This site asks a binder to cover aromatic and aliphatic side chains that lie among carboxylates, histidines and exposed backbone. Nonpolar surface has to be buried without leaving those polar groups short of partners. The target is a DinB-like protein of the PF04978 family from Streptomycetaceae, possibly a single domain of it.

Target sequence: MAVTEKLSDITPSHEVKALLGVLHGQRRHVVDILDGLDAQDLRRPVLPSGWHCLGLVQHLTLDVERFWFRAVVAGDQQVIRGLTSDDEAWKVSPEVAAVDVLDRYRQEAAFADDVITATPADAALAWWPHDVFGEPHLHTLRDVLLHVITETACHAGHLDAARELIDGRRWLVLT

Starting minibinder, 65 residues: QVRPSRLLRILVQFAAFHASAKEARELLKKAYKKYFDDNGAEFSQEGFDAFFRDIGLGYPKLRGQ

Predicted complex (target, then binder):
Amino acid sequence: MAVTEKLSDITPSHEVKALLGVLHGQRRHVVDILDGLDAQDLRRPVLPSGWHCLGLVQHLTLDVERFWFRAVVAGDQQVIRGLTSDDEAWKVSPEVAAVDVLDRYRQEAAFADDVITATPADAALAWWPHDVFGEPHLHTLRDVLLHVITETACHAGHLDAARELIDGRRWLVLT
Amino acid sequence: QVRPSRLLRILVQFAAFHASAKEARELLKKAYKKYFDDNGAEFSQEGFDAFFRDIGLGYPKLRGQ
């Protein structure tokens, strides 16, 4: 006997689709500005602060996509328990291949999309880190989406500047 | 030795988009002090000042290669 499970017929609201579309654009910008850089350049720090492009992408994976969507929106207890770690997401271990860092970002973003499309825009958050952040400053999926869009766009701009410092290429600038 | 957790570092990034630089510093000082108190360590103003300088409000200053 085949086990037949009905797929949830959850259709995201127009608002969620619009916000997710903007987030997809920013995530695409992050990946696309790095296109054509080799593994050495992806690990090359070009600012006195010492971060490099791969570290920024790992930070977006672990501290932004995973934190906000798995821990805050979805309440994933394993992710929440891991937040006591002192590991620095901006530092990528030498044995981790550059392609794996980029693939993990895409994978985490895909999981986040599953959470987002299954959640109403005004749904309450499953977890809030009261011990560190105090009273909630964000209350719903909509608020989290707006924050993640803002942070991802800011970091896309950081990558634009880093790319120009590496090899002079700039993001889609009209001439 | 107690070191800042991933959660405390995420607070820095969140504060960069939520509050003025002065408000962010005060929020982070409270969170830093509470985190170290909860882990049985004394608050250090010098430790906090170094932490705040290194992590910044947009991207960190990474130390040690």

The starting binder laid its first helix across the site, with further contacts mainly from loops near both ends of its chain. Each candidate was made from the current lead, the best design up to that point. All structures and outcomes here were computed by a predictive model, and real binding may differ.

## Candidate 1: P60S

Binder P60, in the C-terminal loop, rested against target W90. Replacing it with serine was predicted to be neutral, and the starting design remained the current lead.

Serine found no lasting partner, and neighboring binder Y59 lost contact with target W90 and H158. These loop contacts apparently contributed little.

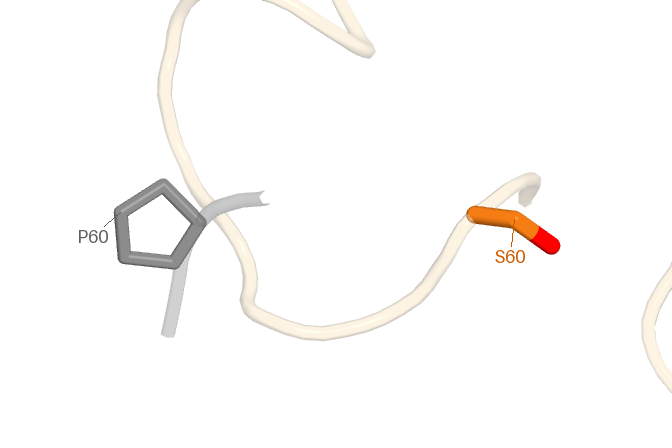
P60S, with the old binder laid onto the new pose, the old side chain gray and the new one orange; target residues, blue in close-ups, are too distant to appear here. These views use one predicted model apiece and draw its polar contacts as dashes; a bond that most other predictions lack is treated as absent in the text.

## Candidate 2: L28A

Binder L28 sat in helix 2 with no consistent target contact. The alanine variant scored above the start and became the current lead.

A28 did not engage the target either, but binder F14 gained contact with target F133 while binder Q13 left target H59. A smaller side chain may have let the helices settle differently, though no direct contact explains the gain.

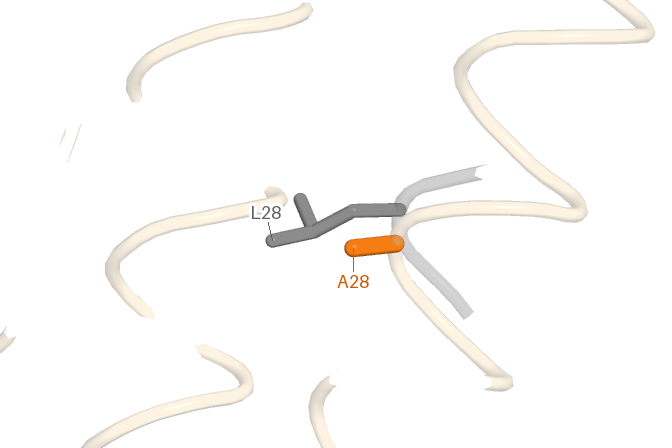
L28A, with no target residue near enough to draw.

## Candidate 3: F17V

In helix 1, binder F17 lay against target H147, T150, E151 and C154. Valine here was predicted to be severely damaging and was not kept.

The binder could no longer be placed reliably. Valine is short, branched near the backbone and a poor helix former, so it probably could not fill the space the ring had occupied.

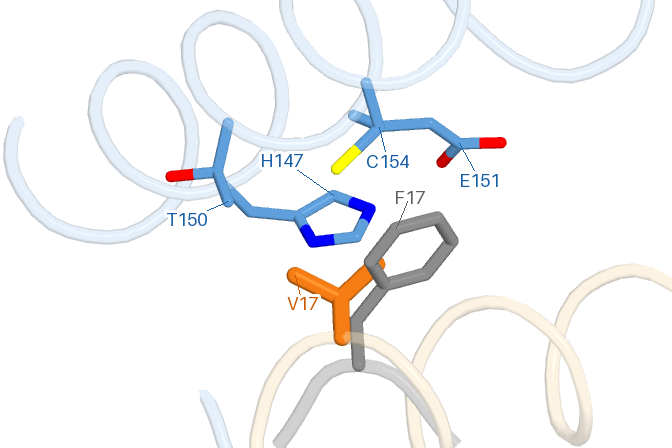
F17V beside target H147, T150, E151 and C154.

## Candidate 4: F14L+K61E

Binder F14, in helix 1, nestled among target W68, F133, H137, L138 and H147, whereas binder loop residue K61 only grazed target S49. The pair scored far below the current lead.

L14 kept target W68 and H147 and reached W128, but lost the other partners, and E61 made no stable contact. Poorer filling of this aromatic pocket is a likely cause, although the charge reversal was not tested separately.

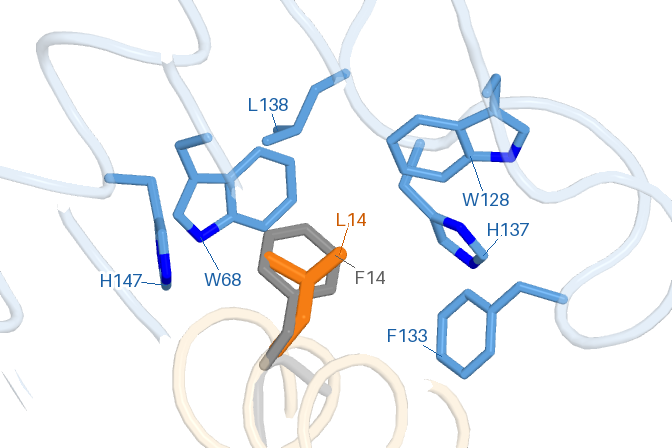
F14L among target W68, W128, F133, H137, L138 and H147.

## Candidate 5: L7I+A31L

Binder L7, early in helix 1, touched target F67, L83, P129 and V132 and shared a backbone hydrogen bond with L83. Binder A31, in helix 2, brushed target V132. The predicted effect of the two swaps was strongly negative.

No dependable pose emerged. Isoleucine's branching may have fitted poorly, or the larger residue at position 31 may have crowded the interface.

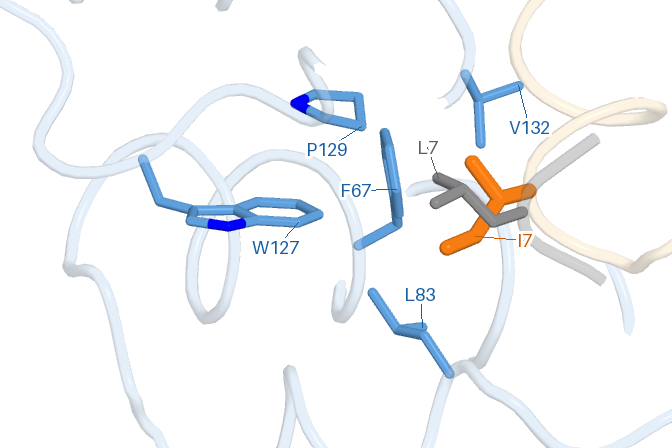
L7I with target F67, L83, W127, P129 and V132.

## Candidate 6: L11T+H18Q

Both swaps fell in binder helix 1, where L11 covered target V132 and F133, and H18 leaned on and hydrogen-bonded to target H147. This candidate underperformed the current lead in silico.

T11 kept the same partners, Q18 scarcely reached target H147, and binder R9 lost its bonds to the backbone of target D86 and D87. Small, polar threonine may cover a hydrophobic patch poorly, but either swap could have been responsible.

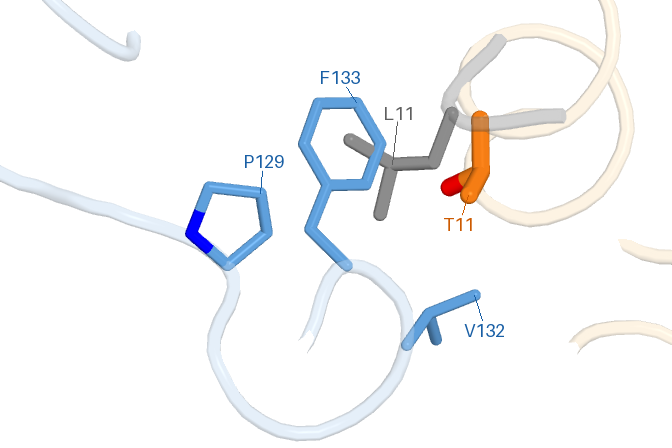
L11T near target P129, V132 and F133.

## Candidate 7: L11Y+H18S

The same binder residues changed again, L11 on target V132 and F133 and H18 on target H147. The combination was predicted to be beneficial, and both swaps entered the current lead.

Y11 retained the hydrophobic contacts, S18 had no steady partner, and binder Q13 gained a hydrogen bond to target W90. Binder R6 lost its salt bridge to target D63, and binder R9 again lost its bonds to the target backbone. Tyrosine's broad ring plausibly suited the patch, though its contribution was not isolated.

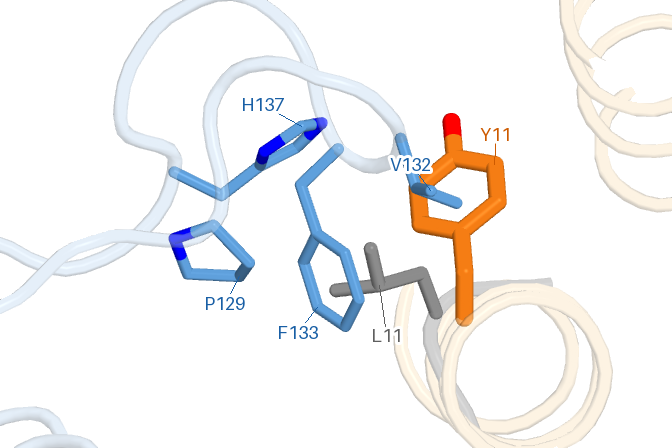
L11Y with target P129, V132, F133 and H137.

## Candidate 8: F17L

Binder F17 now contacted target H147, E151 and C154. Leucine in its place was predicted to be deleterious, so phenylalanine stayed.

L17 reached target H147 and E151 but not C154, and the bond from binder Q13 to target W90 disappeared. Together with the valine result, this suggests that the position needs the reach of a ring as well as hydrophobicity.

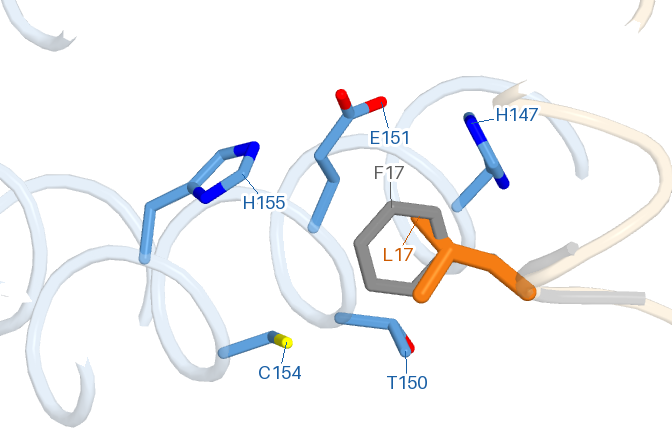
F17L beside target H147, T150, E151, C154 and H155.

## Candidate 9: S5T+Y11L

Binder S5, in the loop before helix 1, touched target T84, while binder Y11 lay over target V132 and F133. With both swapped, the design scored far below the current lead.

Both new residues kept those partners, and L11 added target P129, but binder R6 lost its backbone hydrogen bond with target L83. The start of the helix may have shifted, through either threonine's extra methyl group or the loss of the ring.

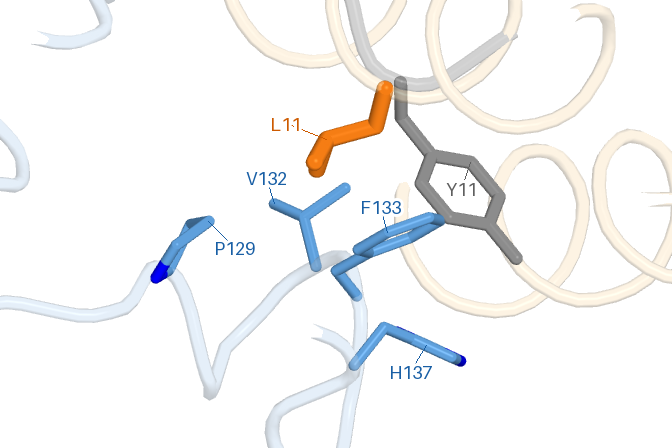
Y11L with target P129, V132, F133 and H137.

## Candidate 10: S18H+L57K

Binder S18 had no regular target partner, and binder L57, in helix 3, only skimmed target W51. The double swap outperformed the current lead in silico and replaced it.

The restored H18 hydrogen-bonded to target H147, while K57 used its backbone to bond with target S49 and W51 and also rested on S49. Binder Q13 gained a bond to target D63, and binder F17 regained target T150. These additions presumably outweighed a new approach of like charges, binder D54 and target E88, but neither swap can take sole credit.

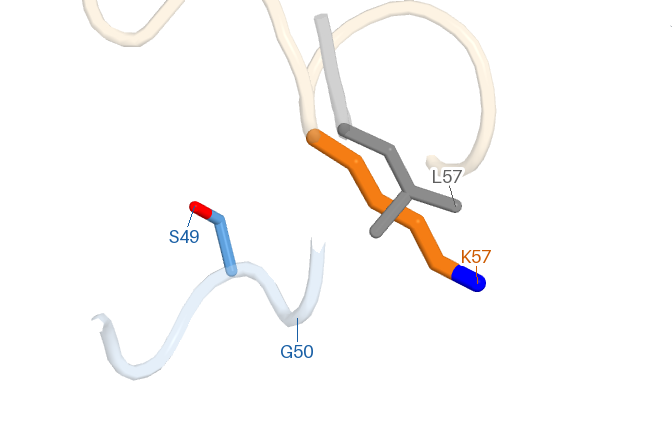
L57K next to target S49 and G50.

## Candidate 11: L8W

Binder L8, in helix 1, made only glancing contact with target V132. Tryptophan was predicted to be highly deleterious there.

W8 pressed more fully on target V132, but hydrogen bonds were lost from binder K34 to the target D131 backbone and from binder Q13 to target D63. The bulky ring may have displaced its neighbors.

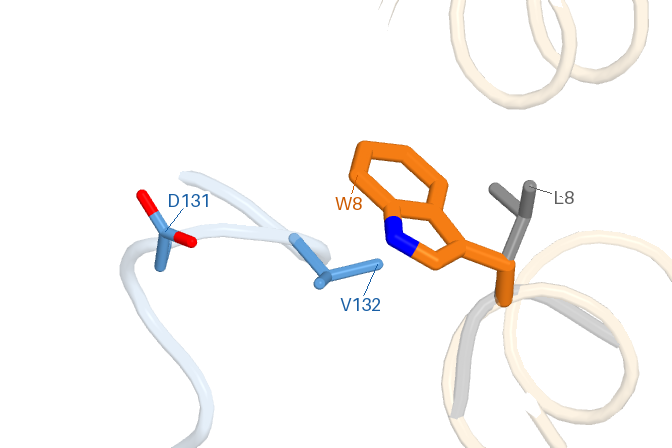
L8W near target D131 and V132.

## Candidate 12: R3P+L7V

Binder R3, in the N-terminal loop, formed a salt bridge with target D86. Binder L7 filled the hollow lined by target F67, L83, P129, V132 and F133. The predicted effect of changing both was negative.

P3 still touched target D86 but could not pair with its charge. V7 fell short of target F67, and the backbone bonds from binder positions 6 and 7 to target L83 were lost. Either swap could have loosened this end of the helix.

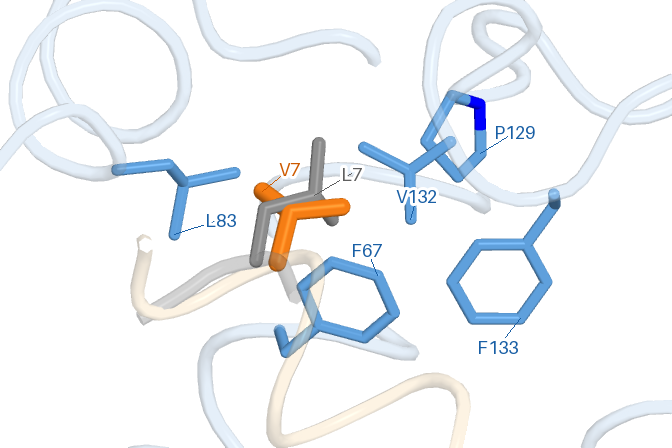
L7V among target F67, L83, P129, V132 and F133.

## Candidate 13: Q13L+F17H

In helix 1, binder Q13 hydrogen-bonded to target D63 and W90, and binder F17 covered target H147, T150, E151 and C154. The candidate scored below the current lead.

L13, whose side chain cannot hydrogen-bond, merely brushed target H59, and H17 kept every partner but target T150. The pair probably mismatched the surface by putting a nonpolar group among polar partners and a smaller, polar ring where phenylalanine had fitted.

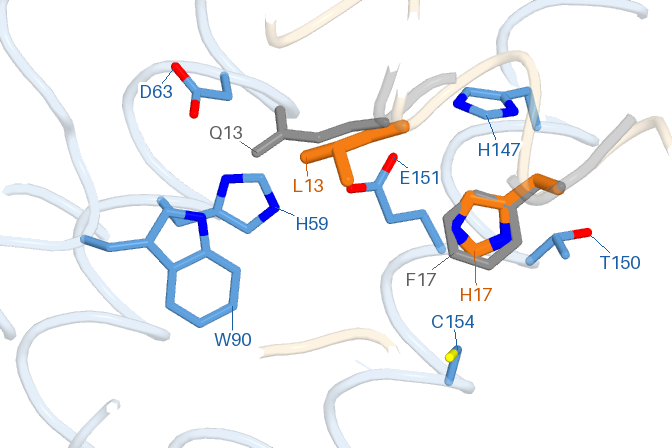
Q13L+F17H with target H59, D63, W90, H147, T150, E151 and C154.

## Candidate 14: L8H

Binder L8, at the edge of target V132, was next changed to histidine. The variant underperformed by a wide margin in silico.

Like tryptophan, histidine made fuller contact with target V132 while binder K34 lost its bond to target D131. Two rings of different size and polarity thus behaved alike, suggesting that leucine's shape helps position helix 2.

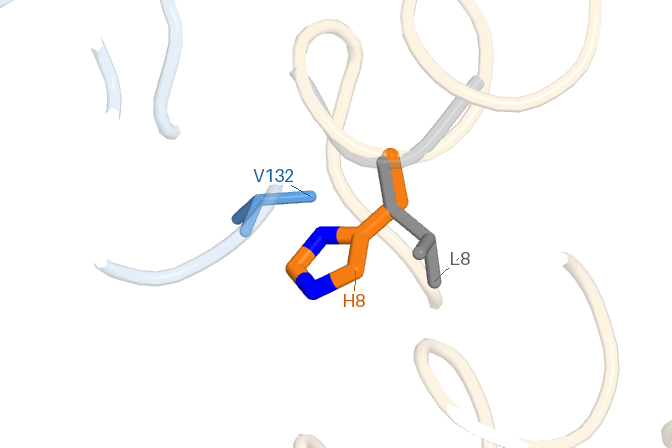
L8H beside target V132.

## Candidate 15: A15L

Binder A15 lay in helix 1 without a persistent target contact. Leucine was predicted to be advantageous and was carried into the current lead.

L15 did not engage the target either, and the other contacts were unchanged, so they leave the gain unexplained. Better packing within the binder is one possibility.

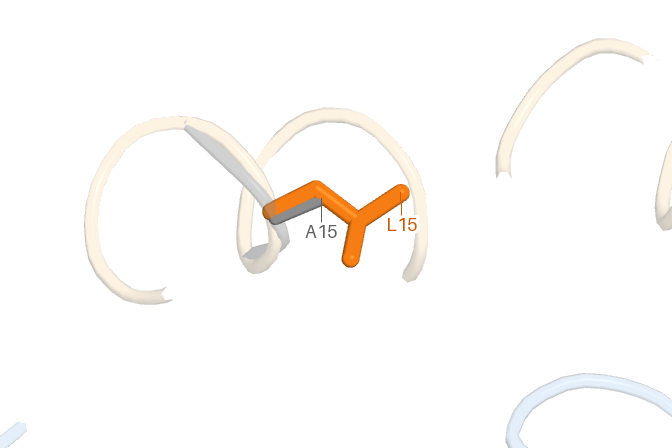
A15L, with no target residue close enough to show.

## Candidate 16: P4K

Binder P4, in the N-terminal loop, lightly touched target S85 and D86. Lysine had a strongly negative predicted effect.

K4 only grazed target D86, while binder L7 lost its backbone bond to target L83 and its contact with target F133. Proline's rigidity probably helped align the stretch that follows it.

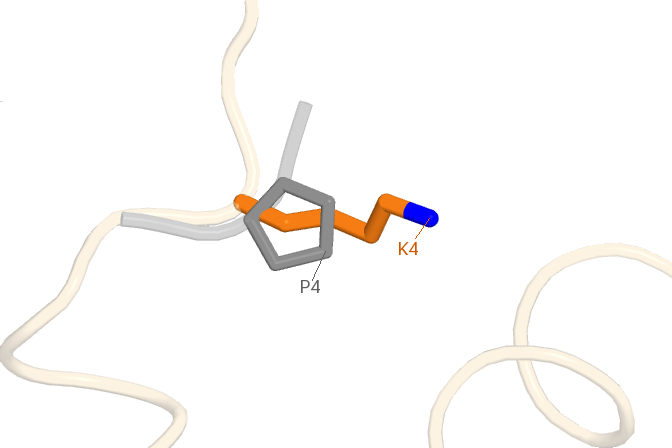
P4K, with no target residue within drawing distance.

## Candidate 17: R9Y+I10M

In helix 1, binder R9 formed a salt bridge with target E88, and binder I10 sat against target D63 and F67. Swapping both was predicted to be very damaging.

M10 kept the same partners, but Y9 found none, and binder R6 came away from target L83, losing the backbone bond. Removal of the charge pair is a plausible cause, although flexible methionine may have contributed.

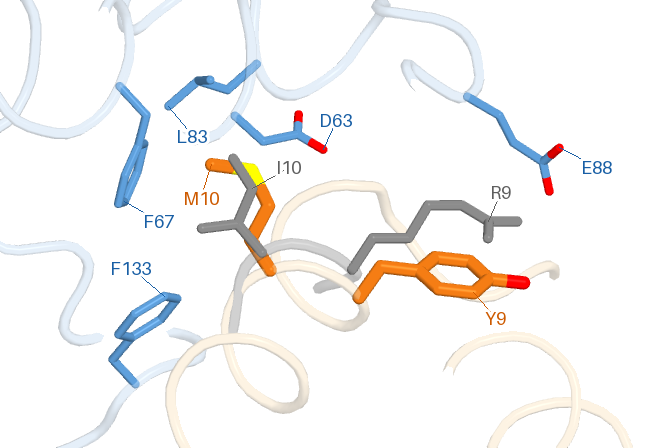
R9Y+I10M with target D63, F67, L83, E88 and F133.

## Candidate 18: Y11M+F14W

Binder Y11 covered target V132 and F133, and binder F14 occupied the pocket of target W68, F133, H137, L138 and H147. This pair scored below the current lead and was not retained.

M11 preserved its contacts, while W14 lost target L138. Tryptophan may have been too large to seat fully, or methionine may have covered its patch less well than tyrosine.

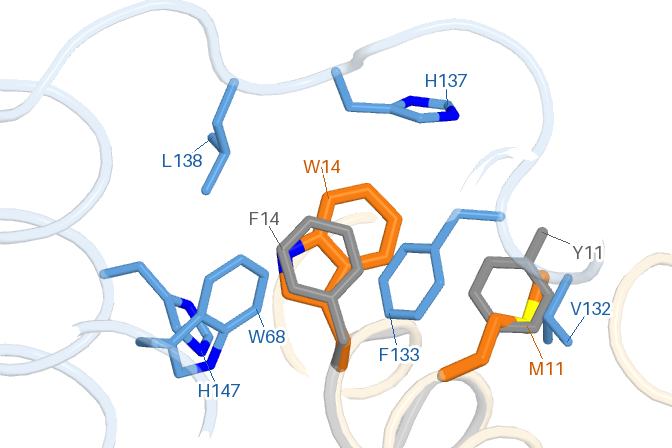
Y11M+F14W among target W68, V132, F133, H137, L138 and H147.

## The resulting design

Candidate 15 was the best overall and scored far above the start, with a confidently predicted interface. It carried L11Y+A15L+L28A+L57K, position 18 having returned to histidine.

Final sequence: QVRPSRLLRIYVQFLAFHASAKEARELAKKAYKKYFDDNGAEFSQEGFDAFFRDIGKGYPKLRGQ

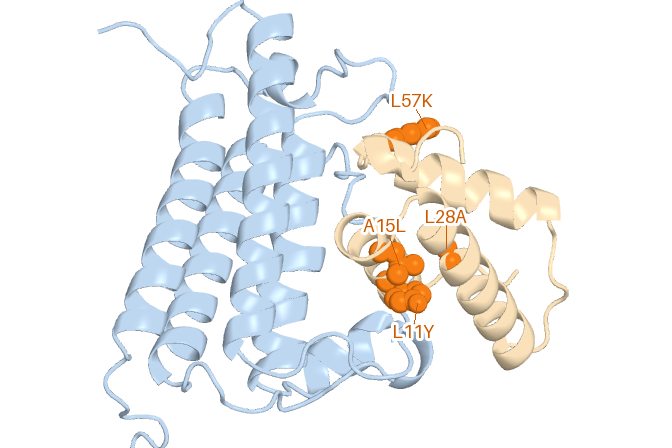
The whole final complex, with the target pale blue, the binder pale orange and side chains that differ from the start as orange spheres.

## What the predictions favor

The predictions favor an interface carried by binder helix 1. Phenylalanine suits both position 14, in the pocket around target W68, and position 17, over target H147 to C154. The evidence is firmest at 17, where valine and leucine were each tested alone. Paired swaps point to leucine at binder position 7 and isoleucine at 10 against target F67, and to tyrosine at 11 over target V132 and F133.

Around this core, the favored polar pairings are binder R3 with target D86, binder R9 with target E88, and binder Q13 with target D63 and W90. Binder H18 and K57 were favorable together, bonding to target H147 and to target S49 and W51, respectively. Away from direct contact, the model prefers leucine at binder position 15 and alanine at 28, while loop position 60 tolerates serine.

The predictions argue against smaller aliphatic residues at binder position 17, rings at position 8 and lysine in place of binder P4. They also argue against disturbing the backbone bonds from binder R6 and L7 to target L83: every candidate seen to lose one scored lower, even when it gained contacts elsewhere.